Side-chain replacements in a minibinder against a rhodanese-like domain

The target is a rhodanese-like domain-containing protein from Elusimicrobia bacterium UBA7019.

Target sequence: MVKEISAQDFVKLDKTKITIIDMREETEYSDSHFEGSINIPVSKFWAGIDSIPKGKAVYVFCNSGYFSEEMVILLEERGYDATNVLGGYKEIKNFMI

Starting minibinder sequence: MSEAVRLLDESVEAAKKLVEALKAGDEESAQYNNMHAIVLLIKYKRLQQRKGNTEKANKAAEIIELIKYRPEEAYELAKEARKLLGEDDQ

Computed backbone of the complex, before any changes:
Amino acid sequence: MVKEISAQDFVKLDKTKITIIDMREETEYSDSHFEGSINIPVSKFWAGIDSIPKGKAVYVFCNSGYFSEEMVILLEERGYDATNVLGGYKEIKNFMI
Amino acid sequence: MSEAVRLLDESVEAAKKLVEALKAGDEESAQYNNMHAIVLLIKYKRLQQRKGNTEKANKAAEIIELIKYRPEEAYELAKEARKLLGEDDQ
């Protein structure tokens, strides 16, 4: 339904060529996060979605992936090239080292 | 029950929770249910576009915009959409 990428493949992408959105709450993001990601918590998504720059592919995740799928749908409606990162930060952190 | 009607029914439920959250001052629940209600209506719109049901898809798009700008009316808008659009195309 929406575009998806595995966490393993996601961490291999050139971070300078993409926009990375972490939807986890601010306290989780501050504790640890994927380098280069922008924090737009679910609780603030309407205000944050309008600030996402155009022109780069957008990759979105949360803790486990369900809410980031809905964000991808909203981004697509606004003309973004958006992809959901499967498994969320839980999976991403396993490949960050 | 058709997938289209299921999406409308689920959108009514999400919109009800949105309005309840707004009344309770629960901003986080309101933001979540607003997003969820709108996504369900987007899925409905896309389904009707794939079927060639342009009038229903356009009406869904109108309701999506109304909910974005008037979230406190979302429950009544979603119920109206369910009533107006909820017939199967068979």
């Amino acid at each position: 339904m929406v575009k998806e990428i595995s966490a393993q493949d996601f961490v291999k992408l050139d971070k300078t060529k993409i926009t990375i959105i972490d939807m986890r709450e601010e306290t989780e993001y501050s504790d640890s996060h994927f380098e280069g990601s922008i924090n737009i918590p679910v609780s603030k998504f309407w205000a944050g979605i309008d600030s996402i720059p155009k022109g780069k592919a957008v990759y979105v995740f949360c803790n486990s992936g369900y809410f980031s799928e809905e964000m991808v749908i909203l981004l697509e409606e606004r003309g973004y090239d958006a992809t959901n990162v499967l498994g969320g930060y839980k999976e991403i952190k396993n490949f960050m080292i | 029950m058709s997938e289209a009607v299921r999406l409308l029914d689920e959108s009514v439920e999400a919109a009800k929770k949105l309005v309840e959250a707004l009344k309770a001052g629960d901003e986080e629940s309101a933001q979540y249910n607003n997003m969820h209600a709108i996504v369900l209506l987007i899925k409905y719109k896309r389904l009707q576009q794939r079927k060639g049901n342009t009038e229903k898809a356009n009406k869904a798009a109108e309701i999506i915009e109304l909910i974005k700008y008037r979230p406190e009316e979302a429950y009544e808008l979603a119920k109206e959409a369910r009533k107006l659009l909820g017939e199967d195309d068979q």

All structures and outcomes here are computational predictions, and none is measured in an assay.

The first round makes the replacement p.Lys45Asn in the binder's second helix, where the lysine forms a salt bridge with target Glu77. The replacement is predicted to weaken the interaction. Asn45 has no stable contact with the target, probably because a short, neutral amide offers the glutamate neither the reach nor the charge of lysine.

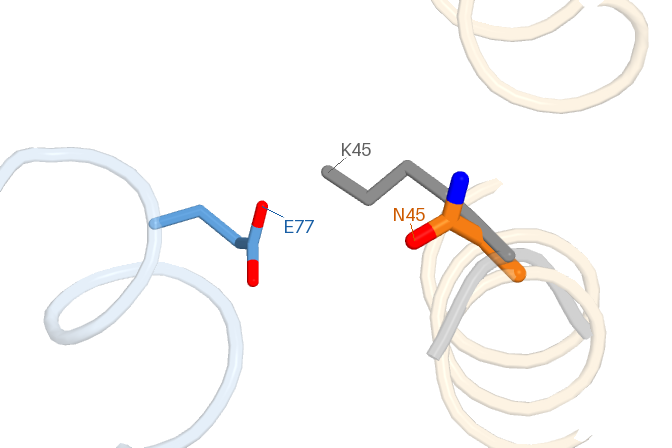
The site of p.Lys45Asn and target Glu77, with the old side chain in gray, the new one in orange and the target in blue. Throughout, dashed lines are the polar contacts of just the one model drawn; some don't hold up in repeat predictions, and the text doesn't count them.

On the same helix, p.Gln31Lys replaces a glutamine that rests against target Ser43. This variant is expected to engage the target less tightly than the starting design. Lys31 still meets Ser43 and binder Met35 gains target Met71, but binder Ile38 loses target Trp46. A long, charged side chain with no acidic partner may fit poorly here.

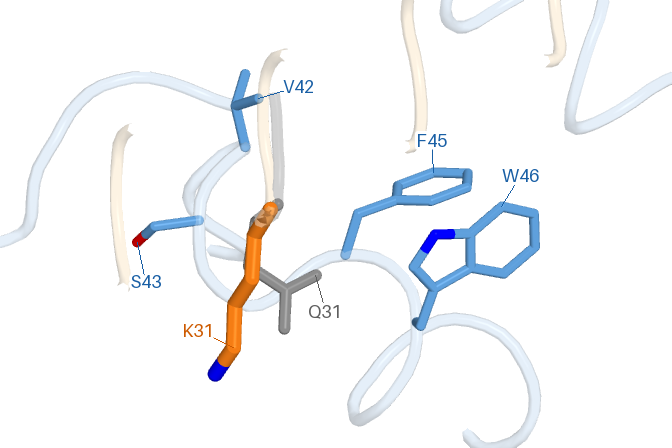
p.Gln31Lys with target Val42, Ser43, Phe45 and Trp46.

The next round, p.His36Val, removes a second-helix histidine that both lies against target Glu70 and hydrogen-bonds to it. The prediction is a loss of binding. Val36 touches target Phe67 instead, and this nonpolar contact apparently cannot make up for the hydrogen bond.

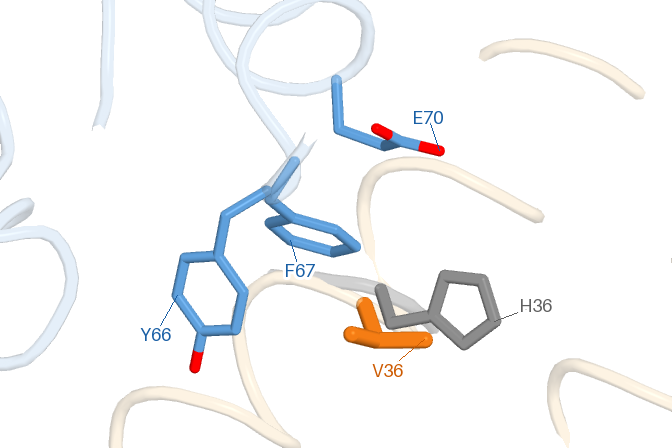
p.His36Val with target Tyr66, Phe67 and Glu70.

With p.His36Arg, the same partner of target Glu70 becomes a positively charged residue. The computed outcome is weaker binding. Arg36 forms a salt bridge with Glu70 but lacks the histidine's packing, which suggests that close fit matters more here than opposite charge alone.

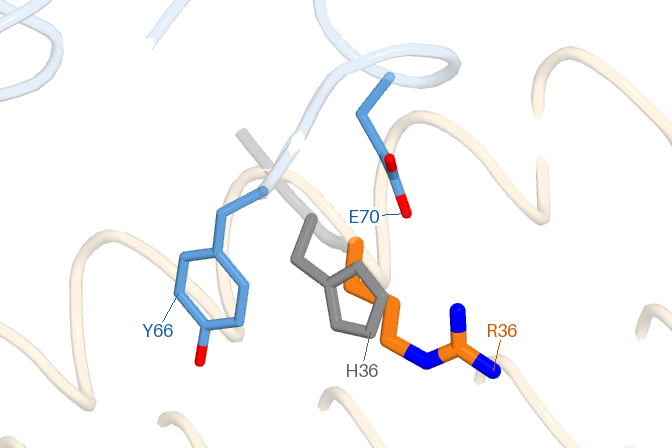
p.His36Arg with target Tyr66 and Glu70.

The replacement p.Val39Leu enlarges a second-helix residue seated against target Glu70, Ile73 and Leu74. The modelled interaction suffers greatly. Leu39 keeps those partners, but binder His36 loses its hold on Glu70 and binder Ile42 loses Ile73. New contacts, including a salt bridge from binder Lys43 to Glu70, do not compensate. The extra carbon probably disturbs the seating of the helix.

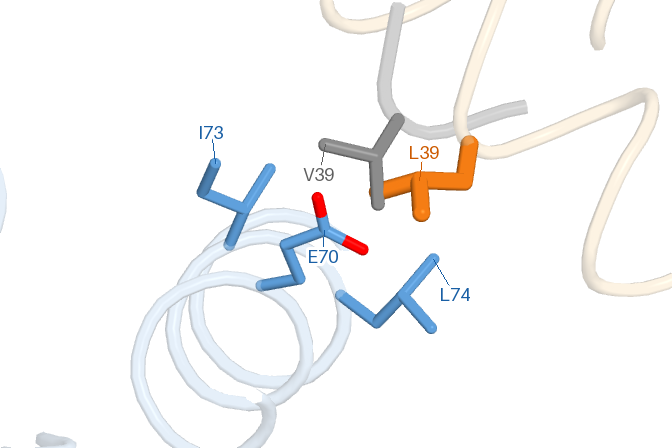
p.Val39Leu with target Glu70, Ile73 and Leu74.

Further along the helix, p.Arg46Trp removes salt bridges to target Glu76 and Glu77. The predicted interaction is left essentially as it was, and the starting design is retained. The new tryptophan lies across target Ile73, Glu76 and Glu77 and hydrogen-bonds to Glu77, so its broad ring may repay the lost charge pairing.

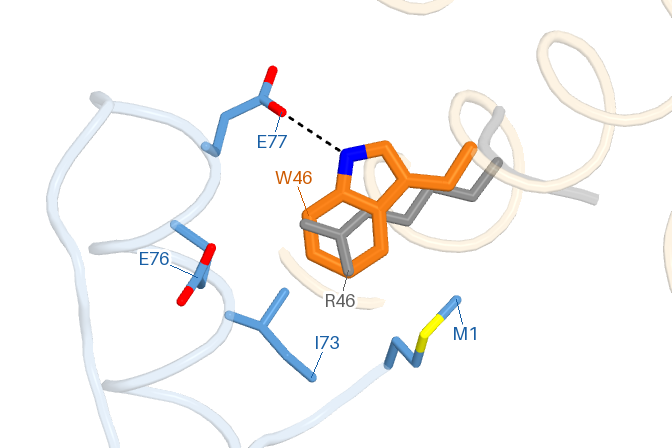
p.Arg46Trp with target Met1, Ile73, Glu76 and Glu77.

In p.Tyr32Phe, a second-helix ring resting on target Phe67 loses its hydroxyl group. The variant is expected to bind about as tightly as the best design so far and is not kept. Phe32 preserves the contact, implying that the hydroxyl contributes little.

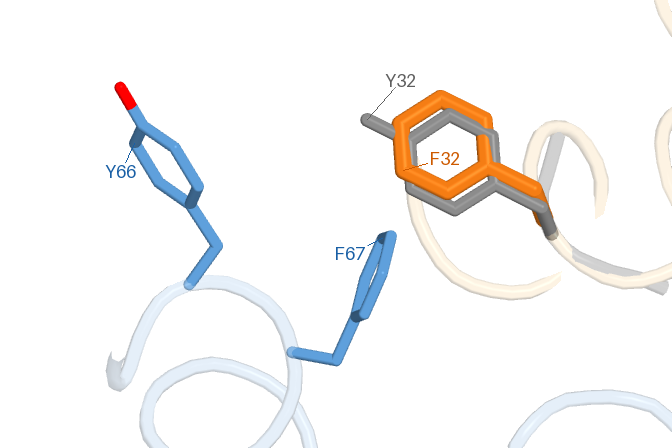
p.Tyr32Phe with target Tyr66 and Phe67.

The replacement p.His36Tyr puts a larger ring in place of the histidine bonded to target Glu70. The prediction is a loss of binding. Tyr36 touches Glu70 without hydrogen-bonding to it, a change that seems to outweigh the contacts gained by binder Asn34 with target Trp46 and binder Met35 with target Met71.

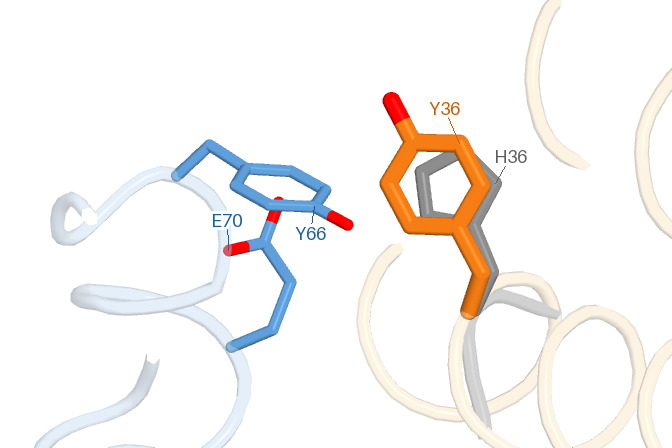
p.His36Tyr with target Tyr66 and Glu70.

The following round, p.Arg46Tyr, returns to the arginine paired with target Glu76 and Glu77. The computed outcome is a large loss of binding. Tyr46 makes only a hydrogen bond to Glu77, and binder Ile42 loses target Ile73. Tyrosine seems to give up the salt bridges without supplying the packing that tryptophan offers in exchange.

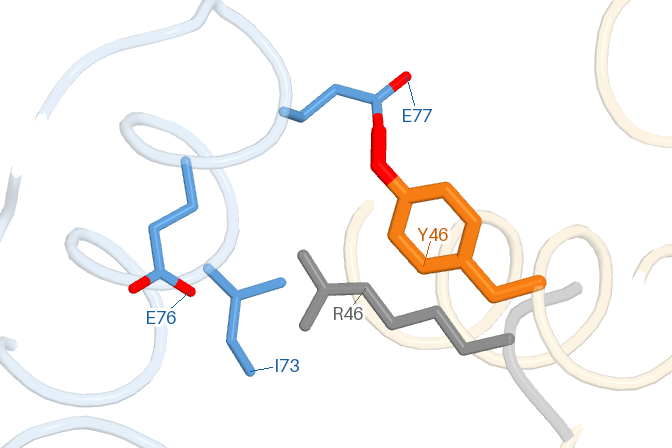
p.Arg46Tyr with target Ile73, Glu76 and Glu77.

Early in the second helix, p.Glu28Ala removes a glutamate that touches target Ser43 and lies near the like charge of target Glu25. The modelled interaction is largely unaffected, and the replacement is set aside. Ala28 makes no lasting contact; relief of repulsion may offset the lost packing, or both may be minor.

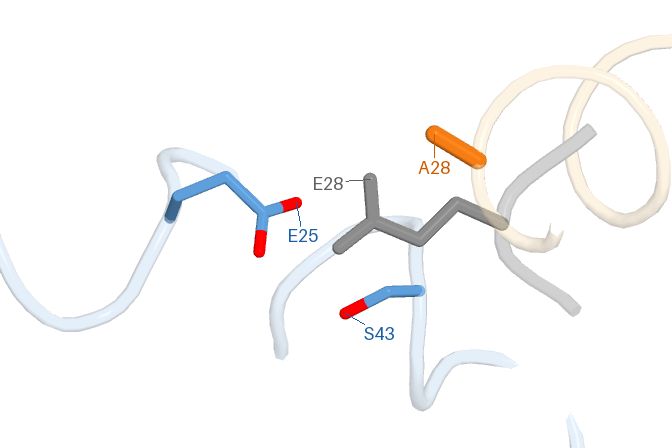
p.Glu28Ala with target Glu25 and Ser43.

With p.Tyr32Gln, the ring lying on target Phe67 gives way to a flexible amide. This is predicted to strengthen the interaction, and the variant becomes the best design so far. Gln32 keeps Phe67 and also reaches target Val42. The slimmer side chain may settle between them more readily than either tyrosine or phenylalanine.

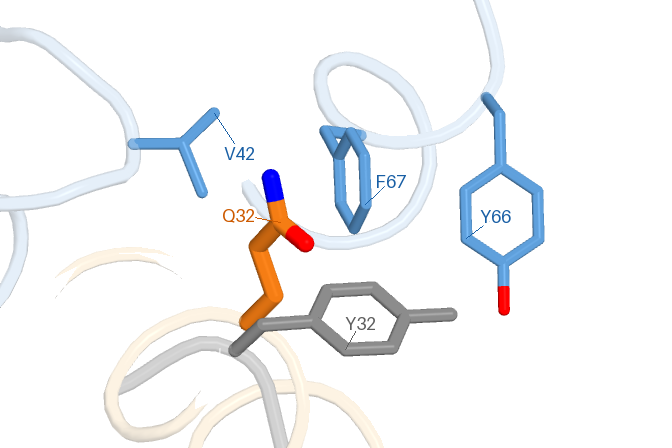
p.Tyr32Gln with target Val42, Tyr66 and Phe67.

On this new background, p.Asn34Glu changes a second-helix residue that only grazes target Phe45 and Trp46. The variant is expected to bind about as tightly as the best design so far and is not adopted. Glu34 rests against Trp46 and hydrogen-bonds to it, but the cost of partly shielding a carboxylate from water may cancel the benefit.

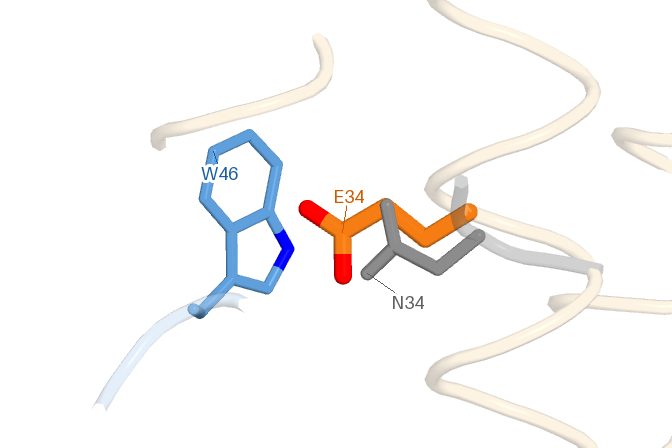
p.Asn34Glu with target Trp46.

The replacement p.Gln31Gly deletes a side chain that now contacts target Ser43 and Phe45. The prediction is a gain in binding, and Gly31 is carried forward with Gln32. Glycine only brushes target Val42, Ser43 and Phe45, while the packing shifts elsewhere: binder Met35 trades target Leu74 for Met71, binder Val39 releases Leu74, and binder Ile42 moves from Ile73 to Leu74. Glycine usually destabilizes a helix, but here the freed space may let the helix sit better on the target.

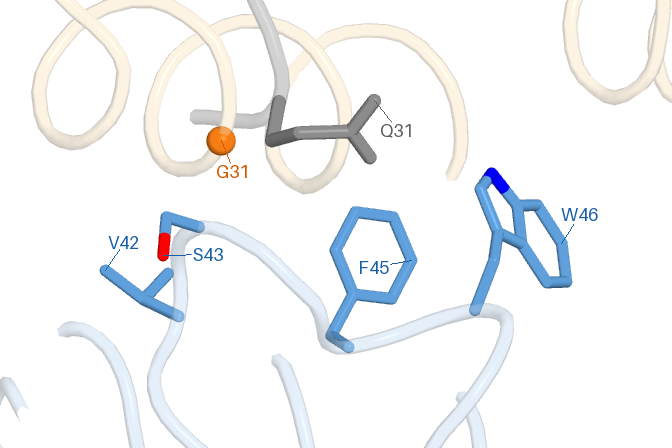
p.Gln31Gly with target Val42, Ser43, Phe45 and Trp46.

In the binder's first helix, p.Leu7Asn alters a residue with no persistent target contact. The computed outcome is no real change in binding, and Leu7 stays. Asn7 is likewise away from the interface. A hydrogen bond appears between binder Asn34 and target Trp46, with no obvious link to the replacement.

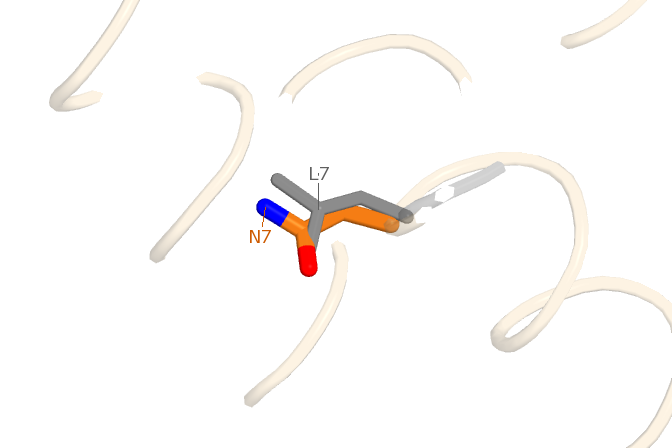
The site of p.Leu7Asn, with no target residue near enough to be drawn.

The replacement p.His36Tyr is now made alongside Gly31 and Gln32, where the histidine still packs against and hydrogen-bonds to target Glu70. The modelled interaction suffers. Tyr36 touches both Phe67 and Glu70 of the target but again forms no hydrogen bond, supporting the inference that this site needs histidine's combination of shape and bonding.

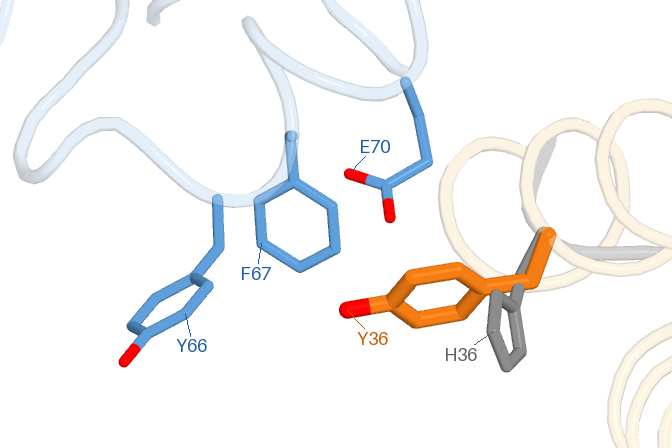
p.His36Tyr with target Tyr66, Phe67 and Glu70.

Next, p.Gly31Asn restores a side chain where glycine skims target Val42, Ser43 and Phe45. It is predicted to weaken the interaction. Asn31 contacts Ser43 and Phe45 and hydrogen-bonds to the Ser43 backbone, yet binder Gln32 loses target Val42 and binder Asn34 loses Phe45. Contacts with target Ile73 and Leu74 return much as they were with glutamine. As with glutamine and lysine, the side chain may hinder the fit more than its own contacts help.

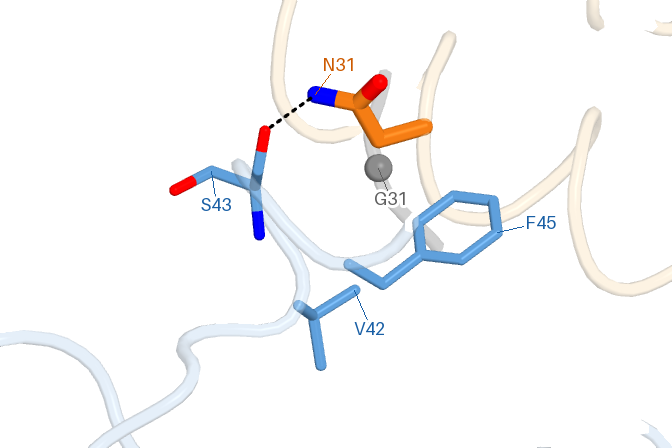
p.Gly31Asn with target Val42, Ser43 and Phe45.

The replacement p.Met35Leu acts on a second-helix residue nestled among target Met23, Phe45, Glu70 and Met71. The variant is expected to engage the target more tightly than the best design so far, and it takes that place. Leu35 gives up Met23, keeps the other partners and adds Phe67 and Leu74. Its branched, less flexible side chain probably fills this mostly hydrophobic pocket better.

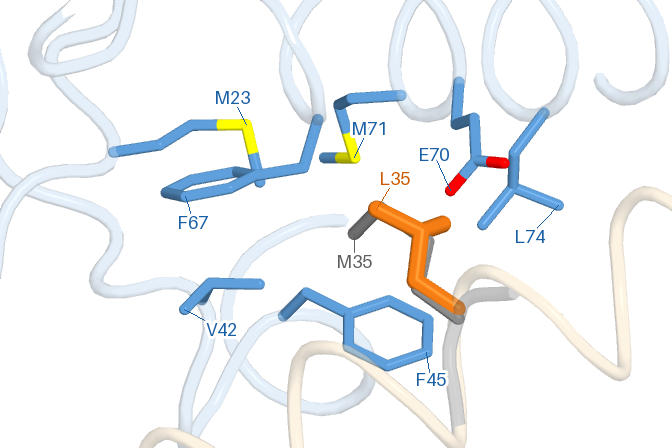
p.Met35Leu with target Met23, Val42, Phe45, Phe67, Glu70, Met71 and Leu74.

With p.Leu35Trp, a much larger residue replaces the leucine held by target Phe45, Phe67, Glu70, Met71 and Leu74. The prediction is a large loss of binding. Trp35 reaches target Val42 but loses Phe45, as does binder Asn34, and binder His36 no longer packs against Glu70. Despite some contacts regained further along the helix, the indole appears too bulky for the pocket.

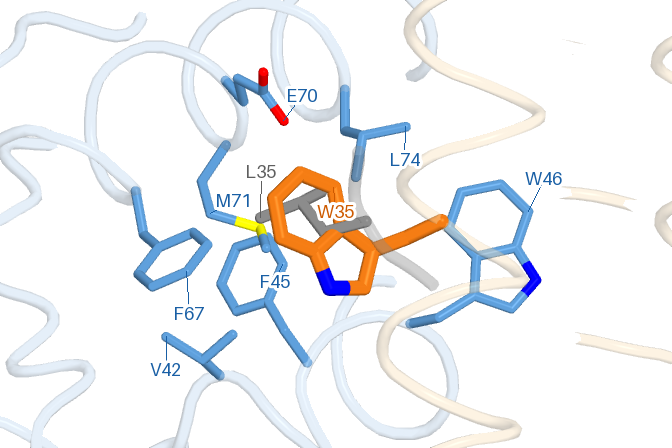
p.Leu35Trp with target Val42, Phe45, Trp46, Phe67, Glu70, Met71 and Leu74.

The best design overall combines p.Gln31Gly, p.Tyr32Gln and p.Met35Leu. Its interface is modelled with confidence, and it is predicted to bind far better than the starting design.

Final sequence: MSEAVRLLDESVEAAKKLVEALKAGDEESAGQNNLHAIVLLIKYKRLQQRKGNTEKANKAAEIIELIKYRPEEAYELAKEARKLLGEDDQ

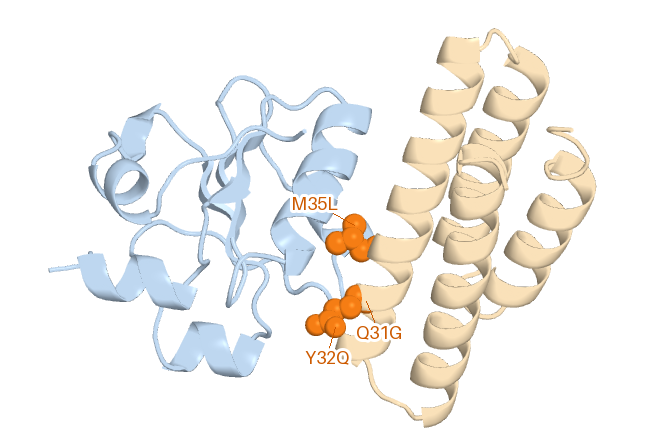
The final complex, with the target in pale blue, the binder in pale orange and the side chains that differ from the start as orange spheres.

The predictions favor a binder whose second helix fits closely against the target's hydrophobic surface. Binder position 35 is best served by leucine, among target Phe45, Phe67, Met71 and Leu74, and position 39 by a compact valine against Glu70 and Ile73. Binder Ile38 and Ile42, which are not varied, extend this packing to target Trp46 and Leu74, respectively. Nearby, glycine is preferred at binder position 31, and glutamine over an aromatic ring at position 32, facing target Val42 and Phe67.

The target's acidic residues call for particular partners: histidine at binder position 36 for Glu70, and lysine at 45 and arginine at 46 for Glu77, although tryptophan is tolerated at 46. The replacements at binder positions 7, 28 and 34 make little predicted difference. The models argue against added bulk at 31, 35 and 39, against valine, arginine or tyrosine at 36, and against giving up the salt bridges at 45 or 46 without broad packing in return.